# Side-chain changes in a minibinder against a histidine kinase from Methanosarcinales

The target is a histidine kinase from Methanosarcinales, and the sequence shown may be only one domain of it.

Target sequence: MGGSMDVVERVSDVSCGDLEVVFVWKSEYGWPIEFVSDNVAMFGYDADDFMFKGLNYEDIIHPADLERVRKALSVYSESPDGIFVQEYRIFTSDGDVRWVREKMCIIYDEHGVMERLECSIIDISDEKKISDFMFIQGEMGVDLNWPGNLEDSMDALLKLTIQLDAINAGALYMLDDVTGGLVLVRYKGLSDGFLSCISYFDHNSIQLNFAEKGFPIYKHYSEIYPFISGTYLGDEGLQGTAIIPIHHEGRFMGMLFAASSSECIIPENDRDSLDVIKSLAGLMIDNVNMSAKVGGICFDLT

Starting binder, the first working design: SRAERIFRRAFEVYAEFTYGFRILISNSTSLEKARKIAELMDELFRFYIENVAELLGIDAEELRRRVLEEMAK

A model of the two together, with the target as the first chain:
């Protein structure tokens, strides 16, 4: 990979235009900033503040998030693969709090040694305010009583998923008609720390919007973790992952997450099996929804 | 009628379970896993039938028997 111009071009290739702020750090003692784009002014700072006046990026990170942000980066740096993403709060120069989404990658020299960190920063404060409002409203009005044997069915579906040769972890979600979000119903093979990042996806979340209209995604965790955990959780040991939307007769019903700690990519035969499980999940969820809507019907089989 | 459509759907769902079972078993690499898959698939179909039977107001075992007999034709 080339010099500073090549670094800027690669980060720009992943950016979403003029709303992304670009930072580049050099991998040496003190992690000096090599580049800051001028649009950092959207947060009230001058690029020169970082480049020449000793303002460290960590100085603007909200104290409550700082240790989590440091740990996630440390874990990623020990086993880096793909693009690193995390969400946290920063202060503007006026002291306001903004949520940001950071996308970062490690650049290596010709000897395979870390040379620099490149990242883009996007203000997601509006997204977070909408998400928080809808989560609170959903909590106050969500009916979580699942009719029939749905929980038992979801448990069996997850157990089927774990029986696949490559799969050792998974999570199964249902669409909540009241909130419009995805609710975690069953899980296996995942730590409490990982679960805290994936317990609910609101109706405005990127995860739900993608799952609602997309096809199954099979990617290595390091390439797709923003759509799973939001932040990179390398200690979980996940490698091949699957994000599988569940539909029945064109209606979005839920989502299946499946992961391997042994396969870098989920093999094709396991994908065929996951397609079966996806279809069965749609049938089971639809079956329960039909019971809730119709109520009891007398049926004469004569 | 709505009840007849629900029964027809249960029959079609059984066919999907049978097809799915064959795929899952053919992809299994061990007899122990295949046996567990068979147990879970039977359990899932039983749950499906129980919900349909409750919806129709009839006995779940009788409904299951009717569906299996229809498939044997």
């Amino acid at each position: 990979m080339g010099g500073s111009m090549d670094v800027v071009e690669r980060v720009s290739d992943v950016s979403c235009g003029d709303l992304e702020v670009v930072f580049v750090w050099k991998s040496e003692y003190g992690w000096p900033i090599e580049f800051v784009s001028d649009n950092v002014a959207m947060f009230g700072y001058d690029a020169d503040d970082f480049m020449f006046k000793g303002l460290n990026y960590e100085d603007i990170i909200h104290p409550a998030d700082l240790e989590r942000v440091r740990k996630a980066l440390s874990v990623y740096s020990e086993s880096p693969d793909g693009i690193f993403v995390q969400e946290y709060r920063i202060f503007t120069s006026d002291g306001d709090v903004r949520w940001v989404r950071e996308k970062m990658c490690i650049i290596y020299d010709e000897h395979g040694v870390m040379e620099r960190l490149e990242c883009s920063i996007i203000d997601i404060s509006d997204e977070k305010k909408i998400s928080d409002f809808m989560f609170i409203q959903g909590e106050m009005g969500v009916d979580l009583n699942w009719p029939g044997n749905l929980e038992d069915s979801m448990d069996a579906l997850l157990k089927l998923t774990i029986q696949l040769d490559a799969i050792n972890a998974g999570a199964l979600y249902m669409l909540d008609d009241v909130t419009g979000g995805l609710v975690l119903v069953r899980y296996k093979g995942l730590s409490d720390g990982f679960l805290s990042c994936i317990s609910y996806f609101d109706h405005n979340s990127i995860q739900l919007n993608f799952a609602e209209k997309g096809f199954p995604i099979y990617k290595h965790y390091s390439e797709i973790y923003p759509f799973i955990s939001g932040t990179y959780l390398g200690d979980e040991g996940l490698q091949g992952t699957a994000i599988i939307p569940i539909h029945h007769e064109g209606r979005f019903m839920g989502m299946l997450f499946a992961a391997s700690s042994s396969e870098c990519i989920i093999p094709e035969n396991d994908r065929d099996s996951l397609d079966v499980i996806k279809s069965l999940a749609g049938l089971m969820i639809d079956n329960v929804n039909m019971s809730a809507k119709v109520g009891g019907i007398c049926f004469d089989l004569t | 009628s709505r009840a007849e459509r629900i029964f027809r759907r249960a029959f079609e769902v059984y066919a999907e379970f049978t097809y799915g079972f064959r795929i899952l078993i053919s992809n299994s690499t061990s007899l122990e896993k295949a046996r567990k898959i068979a147990e879970l698939m039977d359990e899932l179909f039983r749950f499906y039938i129980e919900n349909v039977a409750e919806l129709l107001g009839i006995d779940a075992e009788e409904l299951r028997r009717r569906v299996l007999e229809e498939m044997a034709k």

Every structure and every outcome described here was computed by a structure prediction model; none was measured in an experiment.

## Phe17 to Tyr and Asn27 to Ser

The first candidate carried tyrosine in place of Phe17 and serine in place of Asn27, both on the binder's first helix. Phe17 had rested against target Leu280. Asn27 had lain against target Asn269, with side-chain hydrogen bonds to that residue's backbone and to Ser273. The candidate underperformed the working design in silico, which therefore stayed in place. Tyr17 held no steady contact, and Ser27 kept only the hydrogen bond to Ser273. The shorter serine probably could not serve both partners, though the two changes were not separated.

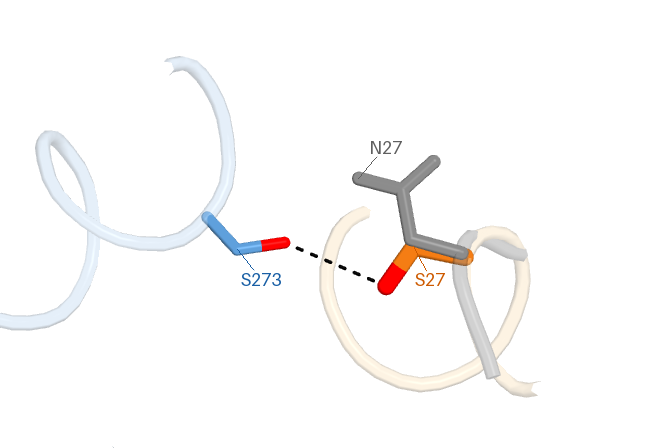
Close-up of serine in place of binder Asn27, with the old side chain in gray, the new one in orange and target Ser273 in blue. Each close-up shows one of several predicted models, with close polar atoms joined by dashes; only those that persist from model to model count as bonds in the text.

## Arg2 to Lys and Ile23 to Ser

Next came lysine in place of Arg2 and serine in place of Ile23, again on the first helix. Arg2 had lain along target Ile297, and Ile23 had pressed against target Val276. The pair was expected to hurt binding, and the working design was kept. Lys2 found no lasting partner, Ser23 only grazed Val276, and the binder settled into a shifted pose. A likely reason is that serine is too small and too polar to replace isoleucine beside a valine.

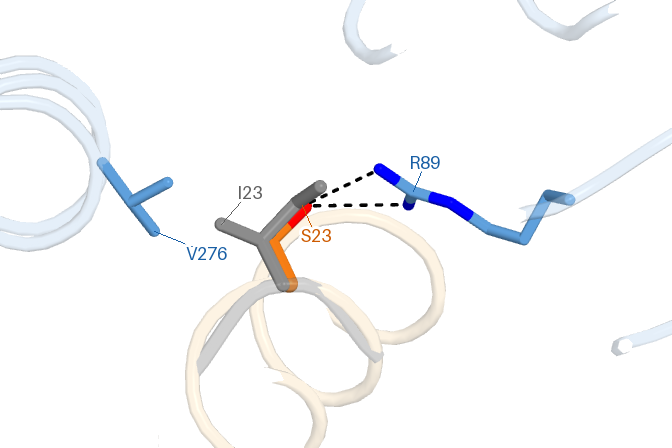
Close-up of serine in place of binder Ile23, with target Arg89 and Val276.

## Phe47 to Pro and Leu56 to Ala

Two changes on the second helix followed: proline in place of Phe47 and alanine in place of Leu56. Phe47 had touched target Asn149, Asp152 and Ser153, while its backbone hydrogen-bonded to Asn149. Leu56 had covered target Phe299 and shared a backbone hydrogen bond with it. This candidate was predicted to bind less well than the working design, which did not change. Pro47 moved to target Trp146, Ala56 lost Phe299, and the pose shifted. Alanine was probably too small to reach the phenylalanine, but the loss cannot be assigned to either change alone.

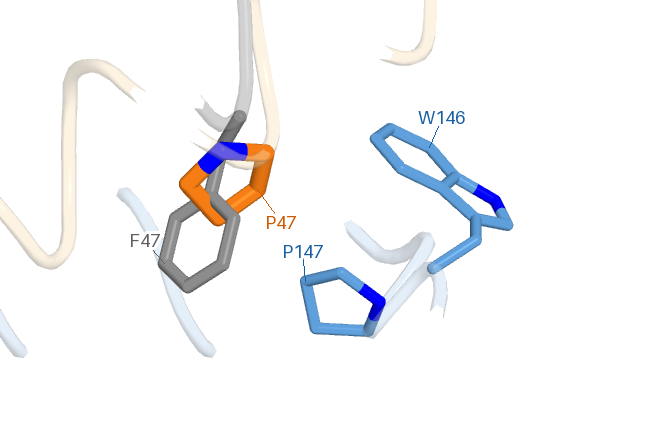
Close-up of proline in place of binder Phe47, with target Trp146 and Pro147.

## Asn27 to His and Phe47 to Pro

Here histidine in place of Asn27 was combined with proline in place of Phe47. In the working design, Asn27 still bonded to target Asn269 and Ser273, and Phe47 still lay over Asn149, Asp152 and Ser153. The prediction fell far below the working design, so neither change was carried forward. His27 stayed against Asn269 but lost both hydrogen bonds, and Pro47 scarcely met Ser153. Binder Ile6 also lost target Met290 as the pose shifted. Proline offers less surface than phenylalanine and fits poorly within a helix, which may have contributed.

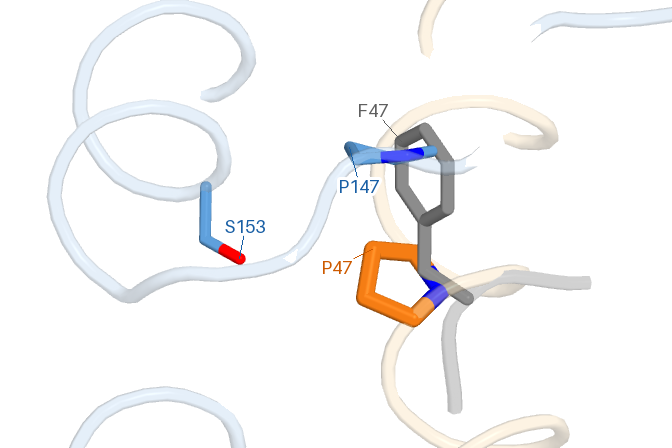
Close-up of proline in place of binder Phe47, with target Pro147 and Ser153.

## Leu44 to Gly and Leu56 to Glu

This candidate had glycine in place of Leu44 and glutamate in place of Leu56, both on the second helix. Leu44 had nestled among target Ser153, Ala156, Leu157, Leu160 and Met284; Leu56 had covered Phe299. The combination was expected to hurt severely, and the working design remained. The model did not settle on a reliable arrangement, so no new contacts can be described. Glycine has no side chain to fill a greasy pocket, and glutamate would bring charge to an aromatic neighbor; either could plausibly have contributed.

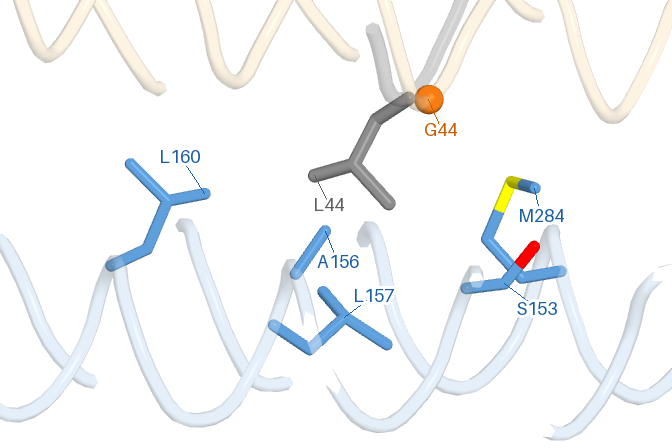
Close-up of glycine in place of binder Leu44, with target Ser153, Ala156, Leu157, Leu160 and Met284.

## Ile6 to Leu and Val52 to Tyr

Leucine in place of Ile6, on the first helix, was joined by tyrosine in place of Val52, on the second. Ile6 had leaned on target Met290, whereas Val52 had made only marginal contact with target Asn287. In silico the candidate did worse than the working design, which was retained. Leu6 still met Met290, and Tyr52 reached both Asn287 and Met290. However, the pose shifted, and binder Glu12 came close to target Glu249. Repulsion between those like charges may have offset the added contact.

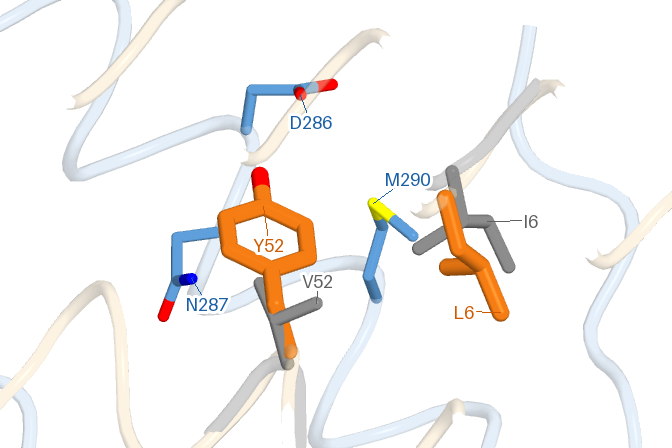
Close-up of tyrosine in place of binder Val52 and leucine in place of binder Ile6, with target Asp286, Asn287 and Met290.

## Phe7 to Met and Ile37 to Leu

The following candidate placed methionine in place of Phe7 on the first helix and leucine in place of Ile37 on the second. Phe7 had sat against target Phe299, and Ile37 against target Leu160 and Gln163. It was predicted to be weaker than the working design, and neither change was kept. Met7 lost Phe299, Leu37 retained only Gln163, and contacts from binder Ile6 and Leu40 also disappeared. Methionine's lack of an aromatic ring may have weakened the meeting with Phe299.

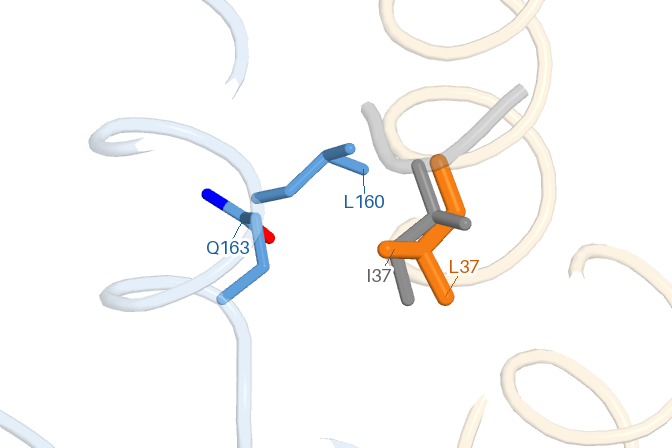
Close-up of leucine in place of binder Ile37, with target Leu160 and Gln163.

## Phe7 to Lys and Glu16 to Ala

Lysine in place of Phe7 was then paired with alanine in place of Glu16, both on the first helix. Phe7 had contacted target Phe299, and Glu16 had rested on target Leu283. The result was a much poorer prediction, leaving the working design as it was. Neither new side chain held a steady contact, and binder Ile6 and Leu55 lost target Met290 and Val294 respectively. Lysine's charge is probably unsuited to the greasy surroundings of Phe299, although the share due to Ala16 is unknown.

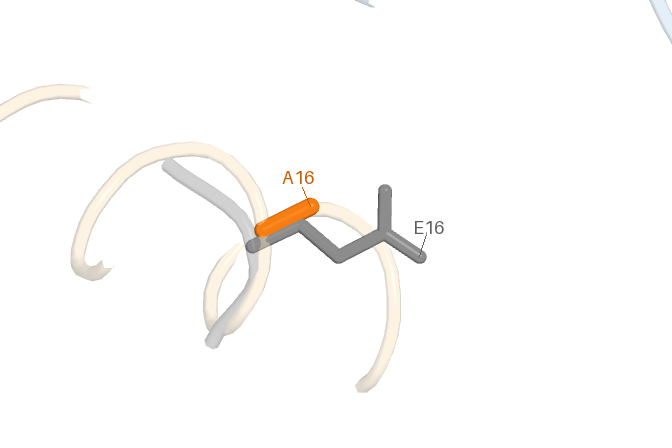
Close-up of alanine in place of binder Glu16, with no target residue close enough to be drawn.

## Phe17 to Tyr and Arg66 to Gln

Tyrosine in place of Phe17 returned, now with glutamine in place of Arg66 on the third helix. Phe17 had lain against target Leu280; Arg66 had touched target Leu301 and hydrogen-bonded to its backbone. This candidate also underperformed in silico, and the working design stood. Neither replacement kept a steady contact, and the pose moved. Tyrosine's added polar group may sit poorly beside Leu280, an inference that fits both trials of this change, while glutamine lacks arginine's length and charge.

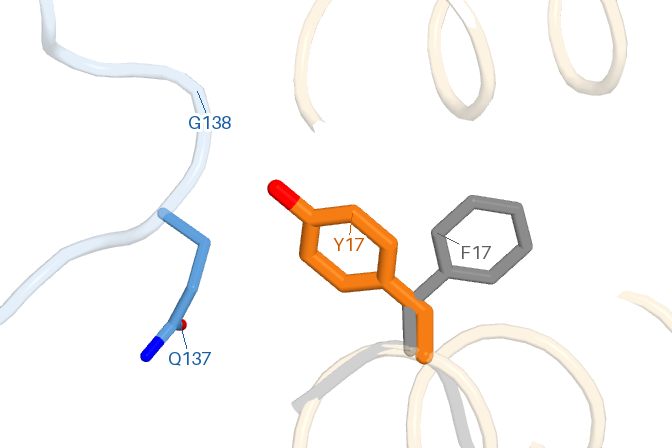
Close-up of tyrosine in place of binder Phe17, with target Gln137 and Gly138.

## Thr29 to Pro and Asn51 to Gln

Proline in place of Thr29, in the loop between the first two helices, accompanied glutamine in place of Asn51 on the second helix. Thr29 had touched and hydrogen-bonded to target Asp165, and Asn51 had hydrogen-bonded to target Asn149. Together the changes were expected to hurt, and the working design was retained. Pro29 stayed against Asp165 without the hydrogen bond, Gln51 turned to Asn287, and binder Lys33 lost its salt bridge with Asp165. Proline's side chain cannot hydrogen-bond, which probably weakened the hold on this aspartate.

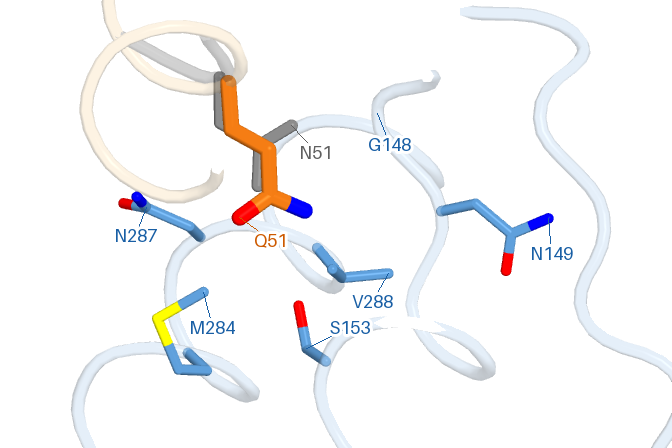
Close-up of glutamine in place of binder Asn51, with target Gly148, Asn149, Ser153, Met284, Asn287 and Val288.

## Phe47 to Arg and Leu55 to Met

The next candidate had arginine in place of Phe47 and methionine in place of Leu55, both on the second helix. Phe47 had covered target Asn149, Asp152 and Ser153. Leu55 had met Met290 and Val294, with a backbone hydrogen bond to Ile297. This candidate outperformed the working design in silico and replaced it. Arg47 formed a salt bridge with Asp152, hydrogen-bonded to the backbone of Pro147 and lay against Trp146; Met55 added Ser291 to its neighbors. Opposite charges at Asp152 offer a plausible reason, but the two changes were never separated.

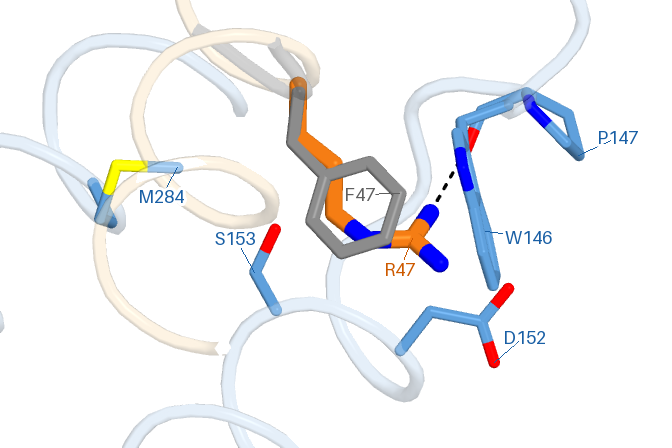
Close-up of arginine in place of binder Phe47, with target Trp146, Pro147, Asp152, Ser153 and Met284.

## Thr18 to Asn and Thr29 to Ser

On the new working design, asparagine took the place of Thr18 on the first helix, and serine that of Thr29 in the loop. Thr18 had no steady target contact. Thr29 touched Asp165 and hydrogen-bonded to it through both side chain and backbone. The candidate was predicted to improve on the working design and took over that role. Asn18 remained without a partner, and Ser29 kept both hydrogen bonds but lost some surface contact. These contacts do not explain the gain.

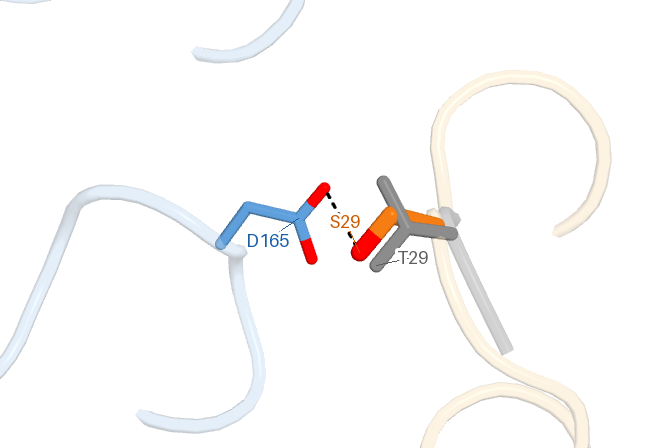
Close-up of serine in place of binder Thr29, with target Asp165.

## Arg47 to Phe and Glu50 to Lys

Phenylalanine in place of Arg47 restored the starting residue, alongside lysine in place of Glu50, one helical turn along. Arg47 had been touching target Asp152 and Ser153, with a salt bridge to the aspartate, while Glu50 had no steady contact. The pair was expected to help, and this candidate became the working design. Phe47 settled among Pro147, Asn149, Leu150, Ser153 and Val288. Lys50 lay against Trp146 and hydrogen-bonded to the backbone of Pro147 and Gly148. Phenylalanine's greasy surface probably suits Leu150 and Val288, though Lys50 may account for much of the gain.

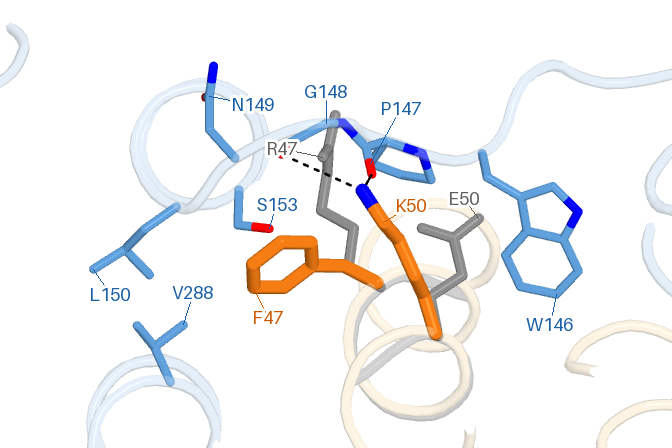
Close-up of phenylalanine in place of binder Arg47 and lysine in place of binder Glu50, with target Trp146, Pro147, Gly148, Asn149, Leu150, Ser153 and Val288.

## Phe7 to Met and Glu39 to Val

The last candidate combined methionine in place of Phe7 with valine in place of Glu39 on the second helix. Phe7 now met both Phe299 and Leu301 of the target, while Glu39 had only a marginal contact with Ile136. The prediction was essentially level with the working design, which was kept. Neither new side chain held a steady contact, and binder Ala3, Ile58 and Glu62 each lost one. The contacts alone do not explain why so little changed overall.

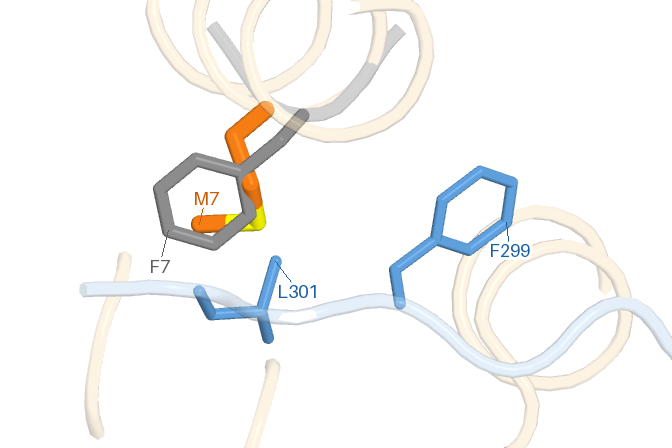
Close-up of methionine in place of binder Phe7, with target Phe299 and Leu301.

## The final design

The best design by prediction was the one with Phe47 and Lys50. It differed from the start by Asn18, Ser29, Lys50 and Met55, and was predicted to be far better.

Final binder: SRAERIFRRAFEVYAEFNYGFRILISNSSSLEKARKIAELMDELFRFYIKNVAEMLGIDAEELRRRVLEEMAK

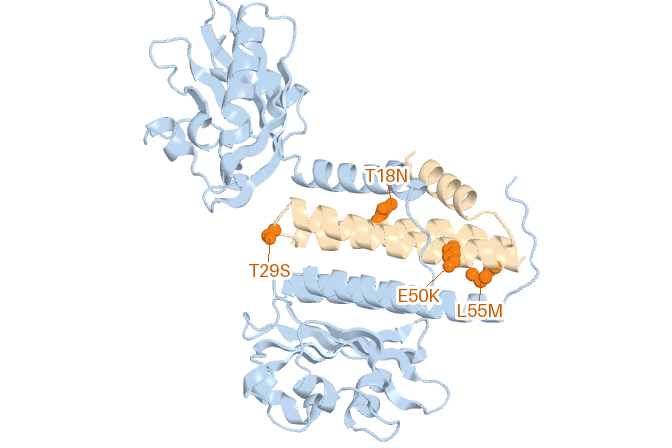
The whole final complex, with the target in pale blue, the binder in pale orange and the side chains that differ from the start as orange spheres.

## What this target wants from a binder

The predictions favor a greasy second helix. Leu44 fills the space between target Ala156, Leu157 and Met284, and Leu56 covers Phe299; candidates that cut either side chain back or gave it charge fared worse, though always in pairs. Met55 suits the neighborhood of Met290 and Val294. Position 47 accepted phenylalanine or arginine in improving candidates, but proline appeared only in losing ones. Lysine at 50 is favored beside Trp146, where it also reaches backbone.

On the first helix, phenylalanine at 17 and isoleucine at 23 are the safer choices. Position 7 is less certain: lysine accompanied a large loss, while methionine lost once and drew level once. Asparagine at 27 joins Asn269 and Ser273, and both its replacements came with losses. Near Asp165, a small hydroxyl side chain at 29 and lysine at 33 are favored, while proline at 29 is best avoided. Because nearly every lesson comes from paired changes, each is best treated as a computed preference to be tested singly.